# Substitutions in a nanobody designed against a Planctomycetota hydrolase

The target was a gamma-glutamyl-gamma-aminobutyrate hydrolase family protein from a Planctomycetota bacterium.

Target sequence: MKPRIGITSNLTVLDGRLRAHLAAAYLDAVAAAGGTPIILAPPPDPADAPAALDAVAALIPSGGADVDPQLWGEAPHPKTSILDPRRQRWDLRLIAEADARRMPVLGICLGCQEMAVARGGRLIQHVPDEPGARPHHGGDAHPRITHPVAIERGSLLARIVGAENLDVNSSHHQAAREPGRSMCVVARSPDGIIEAIEDPSPGRFFLGVQWHPEDIADQLRHRALFEALVRAAAGTRT

Starting nanobody, numbered sequentially rather than by an antibody scheme: QVQLQESGGGLVQPGGSLRLSCAASGTIGSIDFMGWYRQAPGKERELVASILSNGITRYAESVEGRFTISRDNVKNTLYLQMNSLKPEDTAMYYCRDLLENSWGQGTQVTVSS

Structure prediction before any mutation:
Amino acid sequence: MKPRIGITSNLTVLDGRLRAHLAAAYLDAVAAAGGTPIILAPPPDPADAPAALDAVAALIPSGGADVDPQLWGEAPHPKTSILDPRRQRWDLRLIAEADARRMPVLGICLGCQEMAVARGGRLIQHVPDEPGARPHHGGDAHPRITHPVAIERGSLLARIVGAENLDVNSSHHQAAREPGRSMCVVARSPDGIIEAIEDPSPGRFFLGVQWHPEDIADQLRHRALFEALVRAAAGTRT
Amino acid sequence: QVQLQESGGGLVQPGGSLRLSCAASGTIGSIDFMGWYRQAPGKERELVASILSNGITRYAESVEGRFTISRDNVKNTLYLQMNSLKPEDTAMYYCRDLLENSWGQGTQVTVSS
């Protein structure tokens, strides 16, 4: 049986209604990698997080808006657009519970940032304010841009993608400033912005990437992220 | 909605200790992302300690090493153990859910020689 891969969803107002939704690219990337995608939409009560994780063998915290900076003691930057509290509490509960179980986790974009915060890290609230910052998103007409990242030799990320340099698609205005307790920075853009973090503990699959591999999973090295997660999930048997 | 009730404040001499409690009622498990704040007369409220769902804590530099935040999920209660108290720790202390705008009424801590 294919391992079940949990993917967190957005919760935003669309067409005047609060909707749980998720870009299909996440589902497609997981299915192509040999997993069964399961959407873990945020319920009213986050106490359901352990039961939700009982249904899956791995977790993908997905993209979205911004984490509340009060979690690391900062006031919101004017450009910060804070997540719906229901989604934010759900994501962080799921990540914490998955981490306690040593469940494989691949955080994507917001999910990478949430993994840092869950481990006690901090975020850059608006990357354009950083000295020497380069664009990490396009304008409204072309929201994604491509830029390289340098990947740390010997990291789990380097072993998965088979390279120490990789071109990535980028669409974010925030990023990790501190990766969190027992986390290592394993990729950076040329302007020094953190693009990937991981727990370096042997055998641990706890990896966050700041780009959107789900949108370029037709490329072998980006597909490899989902394939590695699915392989790790199969090893944990659920 | 979560209701928060602080207790354990009082008058103490410099170098003394106090343990604050924050009883949360309402939604079970709602103390996942909690903080202790303090407000001295004429100053803004400041975060002094926080605790995340997985037990990771953060402290203001002025209290690190002296204060310890902890939580009992069975009792739905947040604690702040305050050791080696100084006059500058004199303030009204509040507990708060970091992800919601919920405040307790506060408990006064007064450190005087």

All structures and effects on binding described here were computed, not measured.

## Trial 1: S53→L

The CDR2 substitution S53→L was predicted to be tolerated, with little net effect. Serine had only grazed target L92 and A96, whereas the larger leucine rested against A96. Elsewhere, binder D32 lost its packing against target R93, and binder N54 lost a hydrogen bond to the backbone of target A118. Gain and losses may have cancelled. The starting design remained the incumbent, the best design so far.

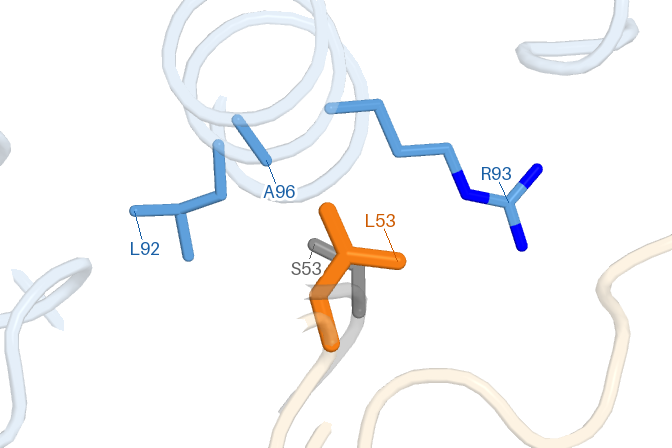
S53→L beside target L92, R93 and A96, with the old side chain gray, the new one orange and target residues blue. Only one of the repeated predictions is pictured each time, with dashes for its possible hydrogen bonds; the description keeps to bonds found in a majority of the models.

## Trial 2: L99→W

In CDR3, L99→W was predicted to impair binding severely. Leucine had lain against L71, Q88 and R89, all in target helices. The variant could not be placed reliably on the target, so its contacts were unknown, but the rigid indole was plausibly too large for the space leucine had filled. L99 was retained.

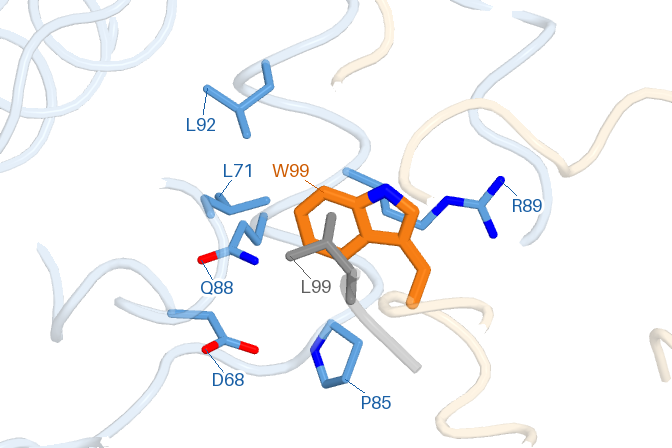
L99→W among target D68, L71, P85, Q88, R89 and L92.

## Trial 3: F33→Y and L99→Y

Together, F33→Y in CDR1 and L99→Y were predicted to be highly damaging. Binder F33 had covered target L71 and L92, sharing L71 with binder L99. Two tyrosines would bring hydroxyl groups to this hydrophobic patch, along with extra bulk at position 99. Either might have been responsible, and no dependable model of the complex emerged to distinguish them. Neither was kept.

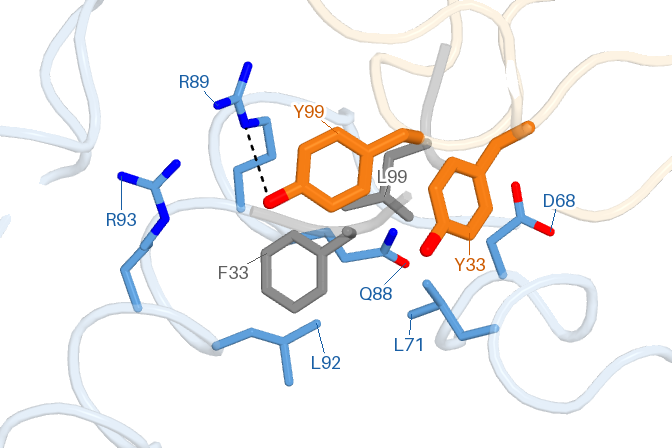
L99→Y and F33→Y with target D68, L71, Q88, R89, L92 and R93.

## Trial 4: F33→W, I56→S and L98→F

The combination of F33→W, I56→S and L98→F was predicted to impair binding greatly. Binder F33 and L98 had both met target L71, while binder I56 had leaned on target R119 and R181. Enlarging two side chains around one leucine may have crowded it, and serine offered little surface to replace isoleucine's. With the variant's position uncertain, these remained inferences. The incumbent stood.

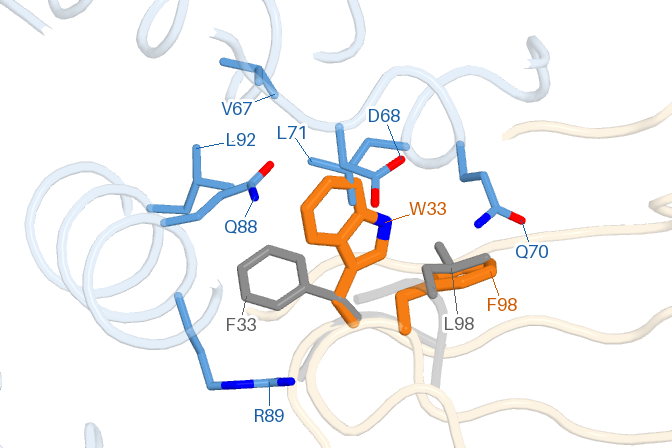
F33→W and L98→F, superimposed on the earlier design's pose, with target V67, D68, Q70, L71, Q88, R89 and L92.

## Trial 5: G29→S and T57→I

Pairing G29→S with T57→I was predicted to be damaging. Binder G29 in CDR1 had made no consistent contact, and T57 in CDR2 had merely brushed target R181. The variant had no reliable bound orientation, and the sparse original contacts did not explain why. Both substitutions were discarded.

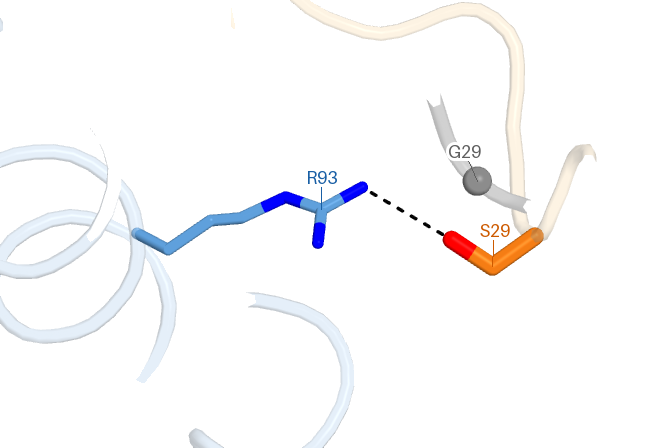
G29→S shown with target R93.

## Trial 6: R96→K

R96→K in CDR3 was predicted to improve binding. Arginine had donated a hydrogen bond to target Q70. Lysine scarcely reached that residue, but the backbone of binder L98 now bonded to it. The slimmer side chain may have let the loop settle against Q70 while preserving the positive charge. This variant became the incumbent.

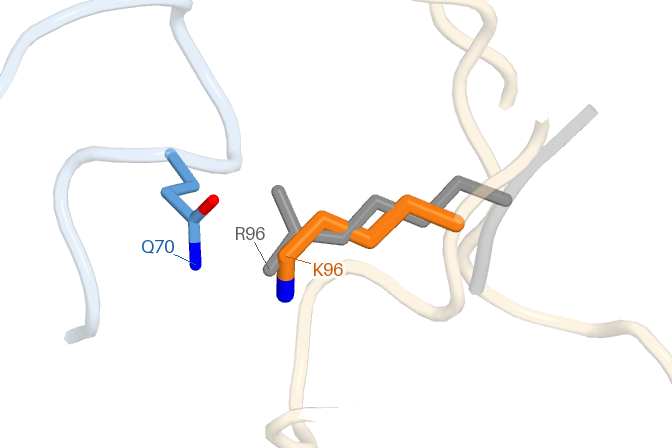
R96→K beside target Q70.

## Trial 7: G29→S and K96→R

G29→S, combined with the reversion K96→R, was predicted to impair binding. Serine made only glancing contact with target R93, and arginine, like lysine, hardly engaged target Q70. The bond from the binder's L98 backbone to Q70 disappeared, as did a salt bridge between binder D32 and target R89. This agreed with the earlier preference for lysine, although serine may also have contributed. G29 and K96 stayed.

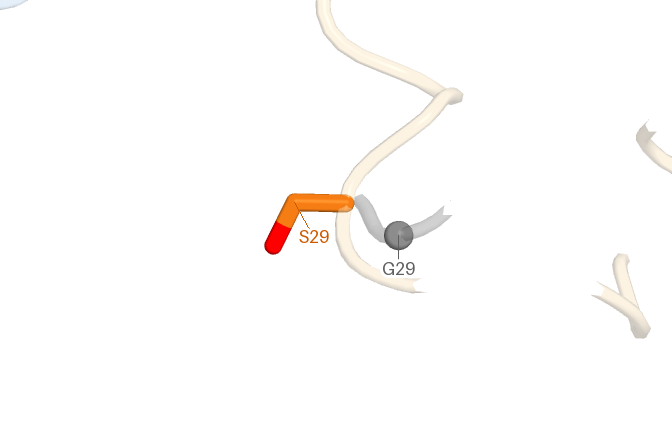
G29→S, with the old binder superimposed on the new pose and no target residue near enough to draw.

## Trial 8: F33→Y

On its own, F33→Y was predicted to be severely damaging. In the incumbent, phenylalanine nestled among target L71, R89, L92 and R93; tyrosine kept only the two leucines. The binder also lost the D32 salt bridge to target R89, the T57 backbone hydrogen bond to target R181 and the packing of R58 against target W72.

A single hydroxyl group thus altered contacts well beyond its own site. Burying a hydroxyl without a partner is costly, and the ring may have shifted to avoid that cost or a clash. F33 was retained.

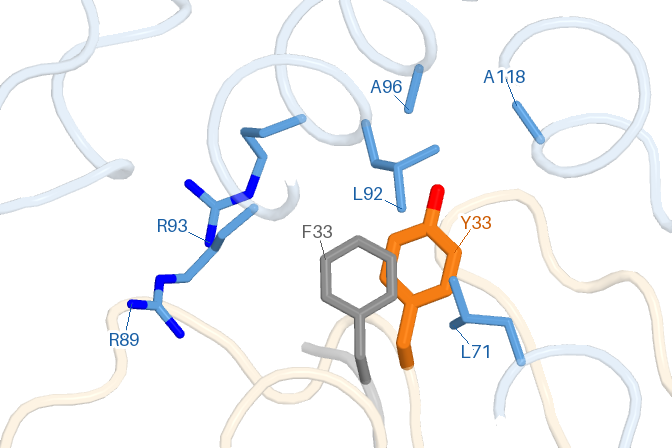
F33→Y with target L71, R89, L92, R93, A96 and A118.

## Trial 9: S30→Q and L99→I

S30→Q and L99→I were jointly predicted to be advantageous. In CDR1, the longer glutamine formed a hydrogen bond to target R93, which serine had hardly reached. Isoleucine kept leucine's contacts with target Q88 and R89 but shifted from D68 and L71 toward P85, perhaps because it branches closer to the backbone. Binder L52 gained contact with target A118, while binder T57 lost its bond to target R181. The two contributions could not be separated, and both substitutions entered the incumbent.

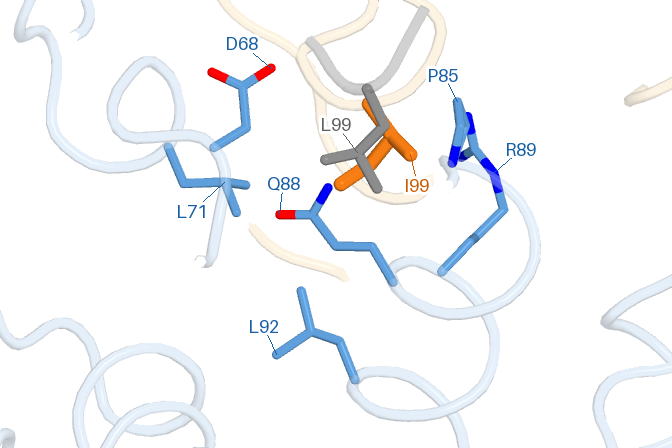
L99→I among target D68, L71, P85, Q88, R89 and L92.

## Trial 10: S53→G, I56→L and L98→F

Introducing S53→G, I56→L and L98→F was predicted to impair binding sharply. Binder S53 had made only marginal contacts, but I56 had rested on target R119 and R181, and binder L98 on target Q70 and L71. No trustworthy arrangement of the new complex was found. L98→F had also appeared in trial 4, suggesting that a ring fitted poorly there, although added flexibility or altered branching in CDR2 could equally have mattered. None was carried forward.

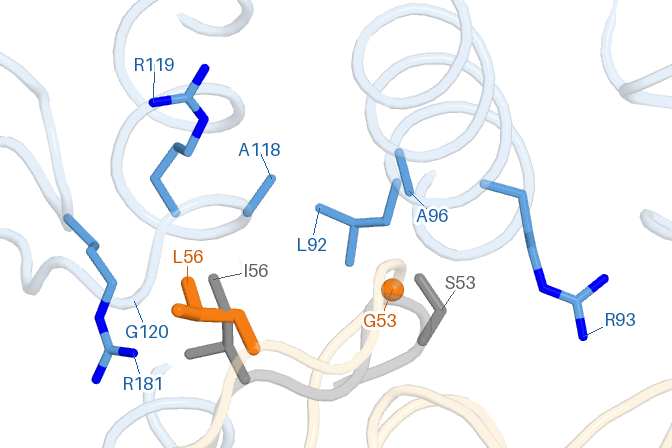
I56→L and S53→G with target L92, R93, A96, A118, R119, G120 and R181.

## Trial 11: T27→K and I28→Y

The CDR1 pair T27→K and I28→Y was predicted to improve binding. Isoleucine had only skimmed target R89, whereas tyrosine lay against P44 and D45 in a target loop. Binder Q30 gained contact with the adjacent P46. Farther away, binder K96 met target Q70 and binder T57 recovered its bond to target R181, although binder L52 left target A118.

Position 27 made no lasting contact before or after. Tyrosine was therefore the likelier contributor, especially as aromatic rings pack well against proline, but it was not tested alone. Both substitutions were adopted.

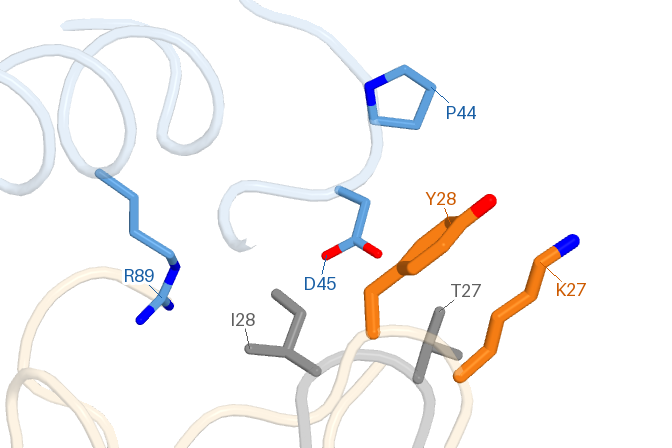
I28→Y and T27→K with target P44, D45 and R89.

## Trial 12: S50→I and S53→L

In CDR2, S50→I with S53→L was predicted to be advantageous. Neither serine had made more than fleeting contact. Isoleucine now met target W72, and leucine lay across target R93 and A96, plausibly burying more nonpolar surface. Binder N54 moved its hydrogen bond from the backbone of target A118 to that of A96, and binder I56 reached target G120. Contacts from binder Q30 to target P46 and from binder T57 to target R181 were lost.

S53→L alone had been neutral in trial 1, so the gain may have depended on isoleucine, on the pairing or on intervening substitutions. The variant became the incumbent.

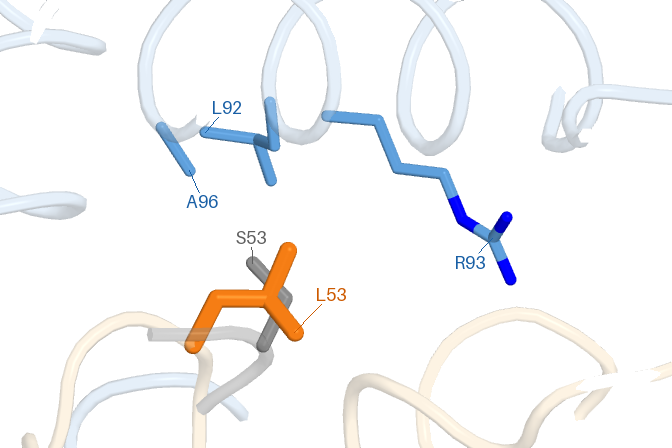
S53→L with target L92, R93 and A96.

## Trial 13: G29→A, Q30→Y and L98→I

Combining G29→A, Q30→Y and L98→I was predicted to improve binding. Binder Q30 had made a backbone hydrogen bond to target R93. Tyrosine instead bonded to target D45 and covered P46 and A47, using its polar and aromatic character on the loop already touched by binder Y28. Isoleucine kept leucine's contact with target L71 and also met Q70, while alanine made no consistent contact.

These gains apparently outweighed the loss of binder I99's contact with target L71 and binder N101's hydrogen bond to target Q70. All three substitutions were kept, with their individual effects unresolved.

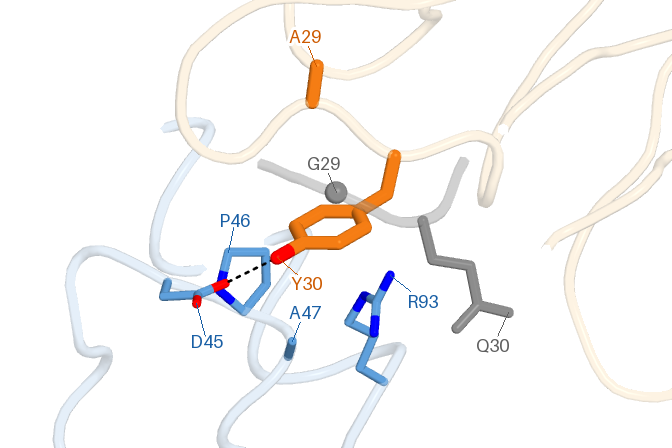
Q30→Y and G29→A with target D45, P46, A47 and R93.

## Trial 14: D32→G, F33→G and G55→V

D32→G, F33→G and G55→V were together predicted to be very damaging. Glycine at binder position 32 erased the salt bridges to target R89 and R93, and at 33 it left only a faint touch on target L71. Valine at 55, like the original glycine, hardly met target R181. Binder Y30 also lost target D45 and P46, and binder I50 lost target W72. New contacts from binder I31, L52 and L53 to target R89, V117 and A118, respectively, seemed a poor exchange. The incumbent was unchanged.

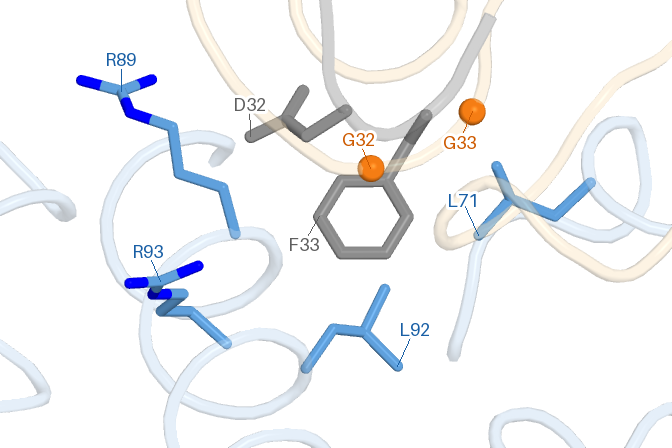
F33→G and D32→G with target L71, R89, L92 and R93.

## Trial 15: G55→W and I99→A

G55→W with I99→A was predicted to impair binding heavily. Despite its size, tryptophan only brushed target R181, as glycine had. Alanine retained target R89 but could not reach P85 or Q88. Binder Y28 gained a backbone hydrogen bond to R89, yet binder D97 lost its salt bridge to that arginine, and binder D32 and F33 lost packing against target R89 and R93, respectively. Shortening residue 99 may have loosened this region, although a cost from tryptophan could not be excluded. Neither substitution was kept.

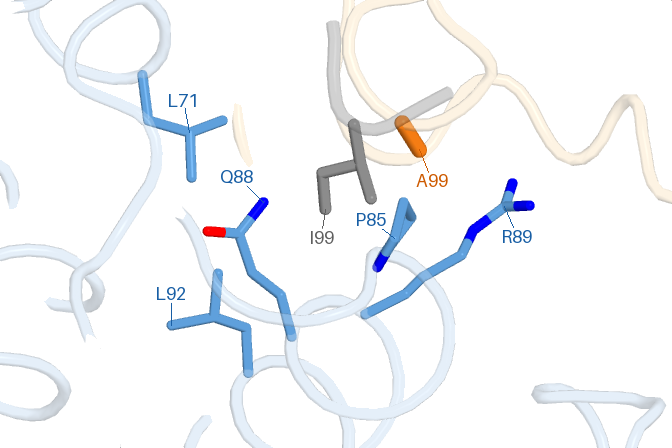
I99→A among target L71, P85, Q88, R89 and L92.

## The final design and what the target favored

The incumbent from trial 13 was the best design overall and was predicted to bind far better than the starting nanobody. It carried T27→K, I28→Y, G29→A, S30→Y, S50→I, S53→L, R96→K, L98→I and L99→I.

Final sequence: QVQLQESGGGLVQPGGSLRLSCAASGKYAYIDFMGWYRQAPGKERELVAIILLNGITRYAESVEGRFTISRDNVKNTLYLQMNSLKPEDTAMYYCKDIIENSWGQGTQVTVSS

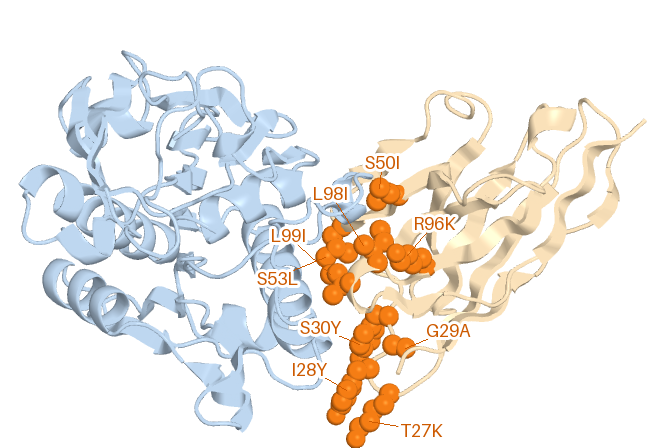
The final complex, with the target pale blue, the binder pale orange and side chains that differ from the start as orange spheres.

The predictions favored a closely fitted hydrophobic center with acidic residues around it. Binder F33 sat among target L71, R89, L92 and R93, accompanied by medium-sized aliphatic side chains at binder positions 98 and 99. Binder D32, D97 and E100 formed salt bridges to target R89, with D32 also reaching R93. At binder position 96, lysine was preferred to arginine and hydrogen-bonded to target Q70 in the final model.

Around this center, the favored designs extended the interface, although these substitutions arrived in groups. Tyrosines at binder positions 28 and 30 covered the target from P44 to A47, and aliphatic residues at 50 and 53 met target W72, R93 and A96. Binder N54 and R58 hydrogen-bonded to the target backbone, while binder I56 lay against target R119 and G120.

The predictions argued most directly against tyrosine at binder position 33 and tryptophan at 99, each tested alone. Combined substitutions gave less certain grounds for avoiding other replacements of F33, removal of the D32 carboxylate, serine at 29, changes to I56, phenylalanine at 98, and either tyrosine or alanine at 99.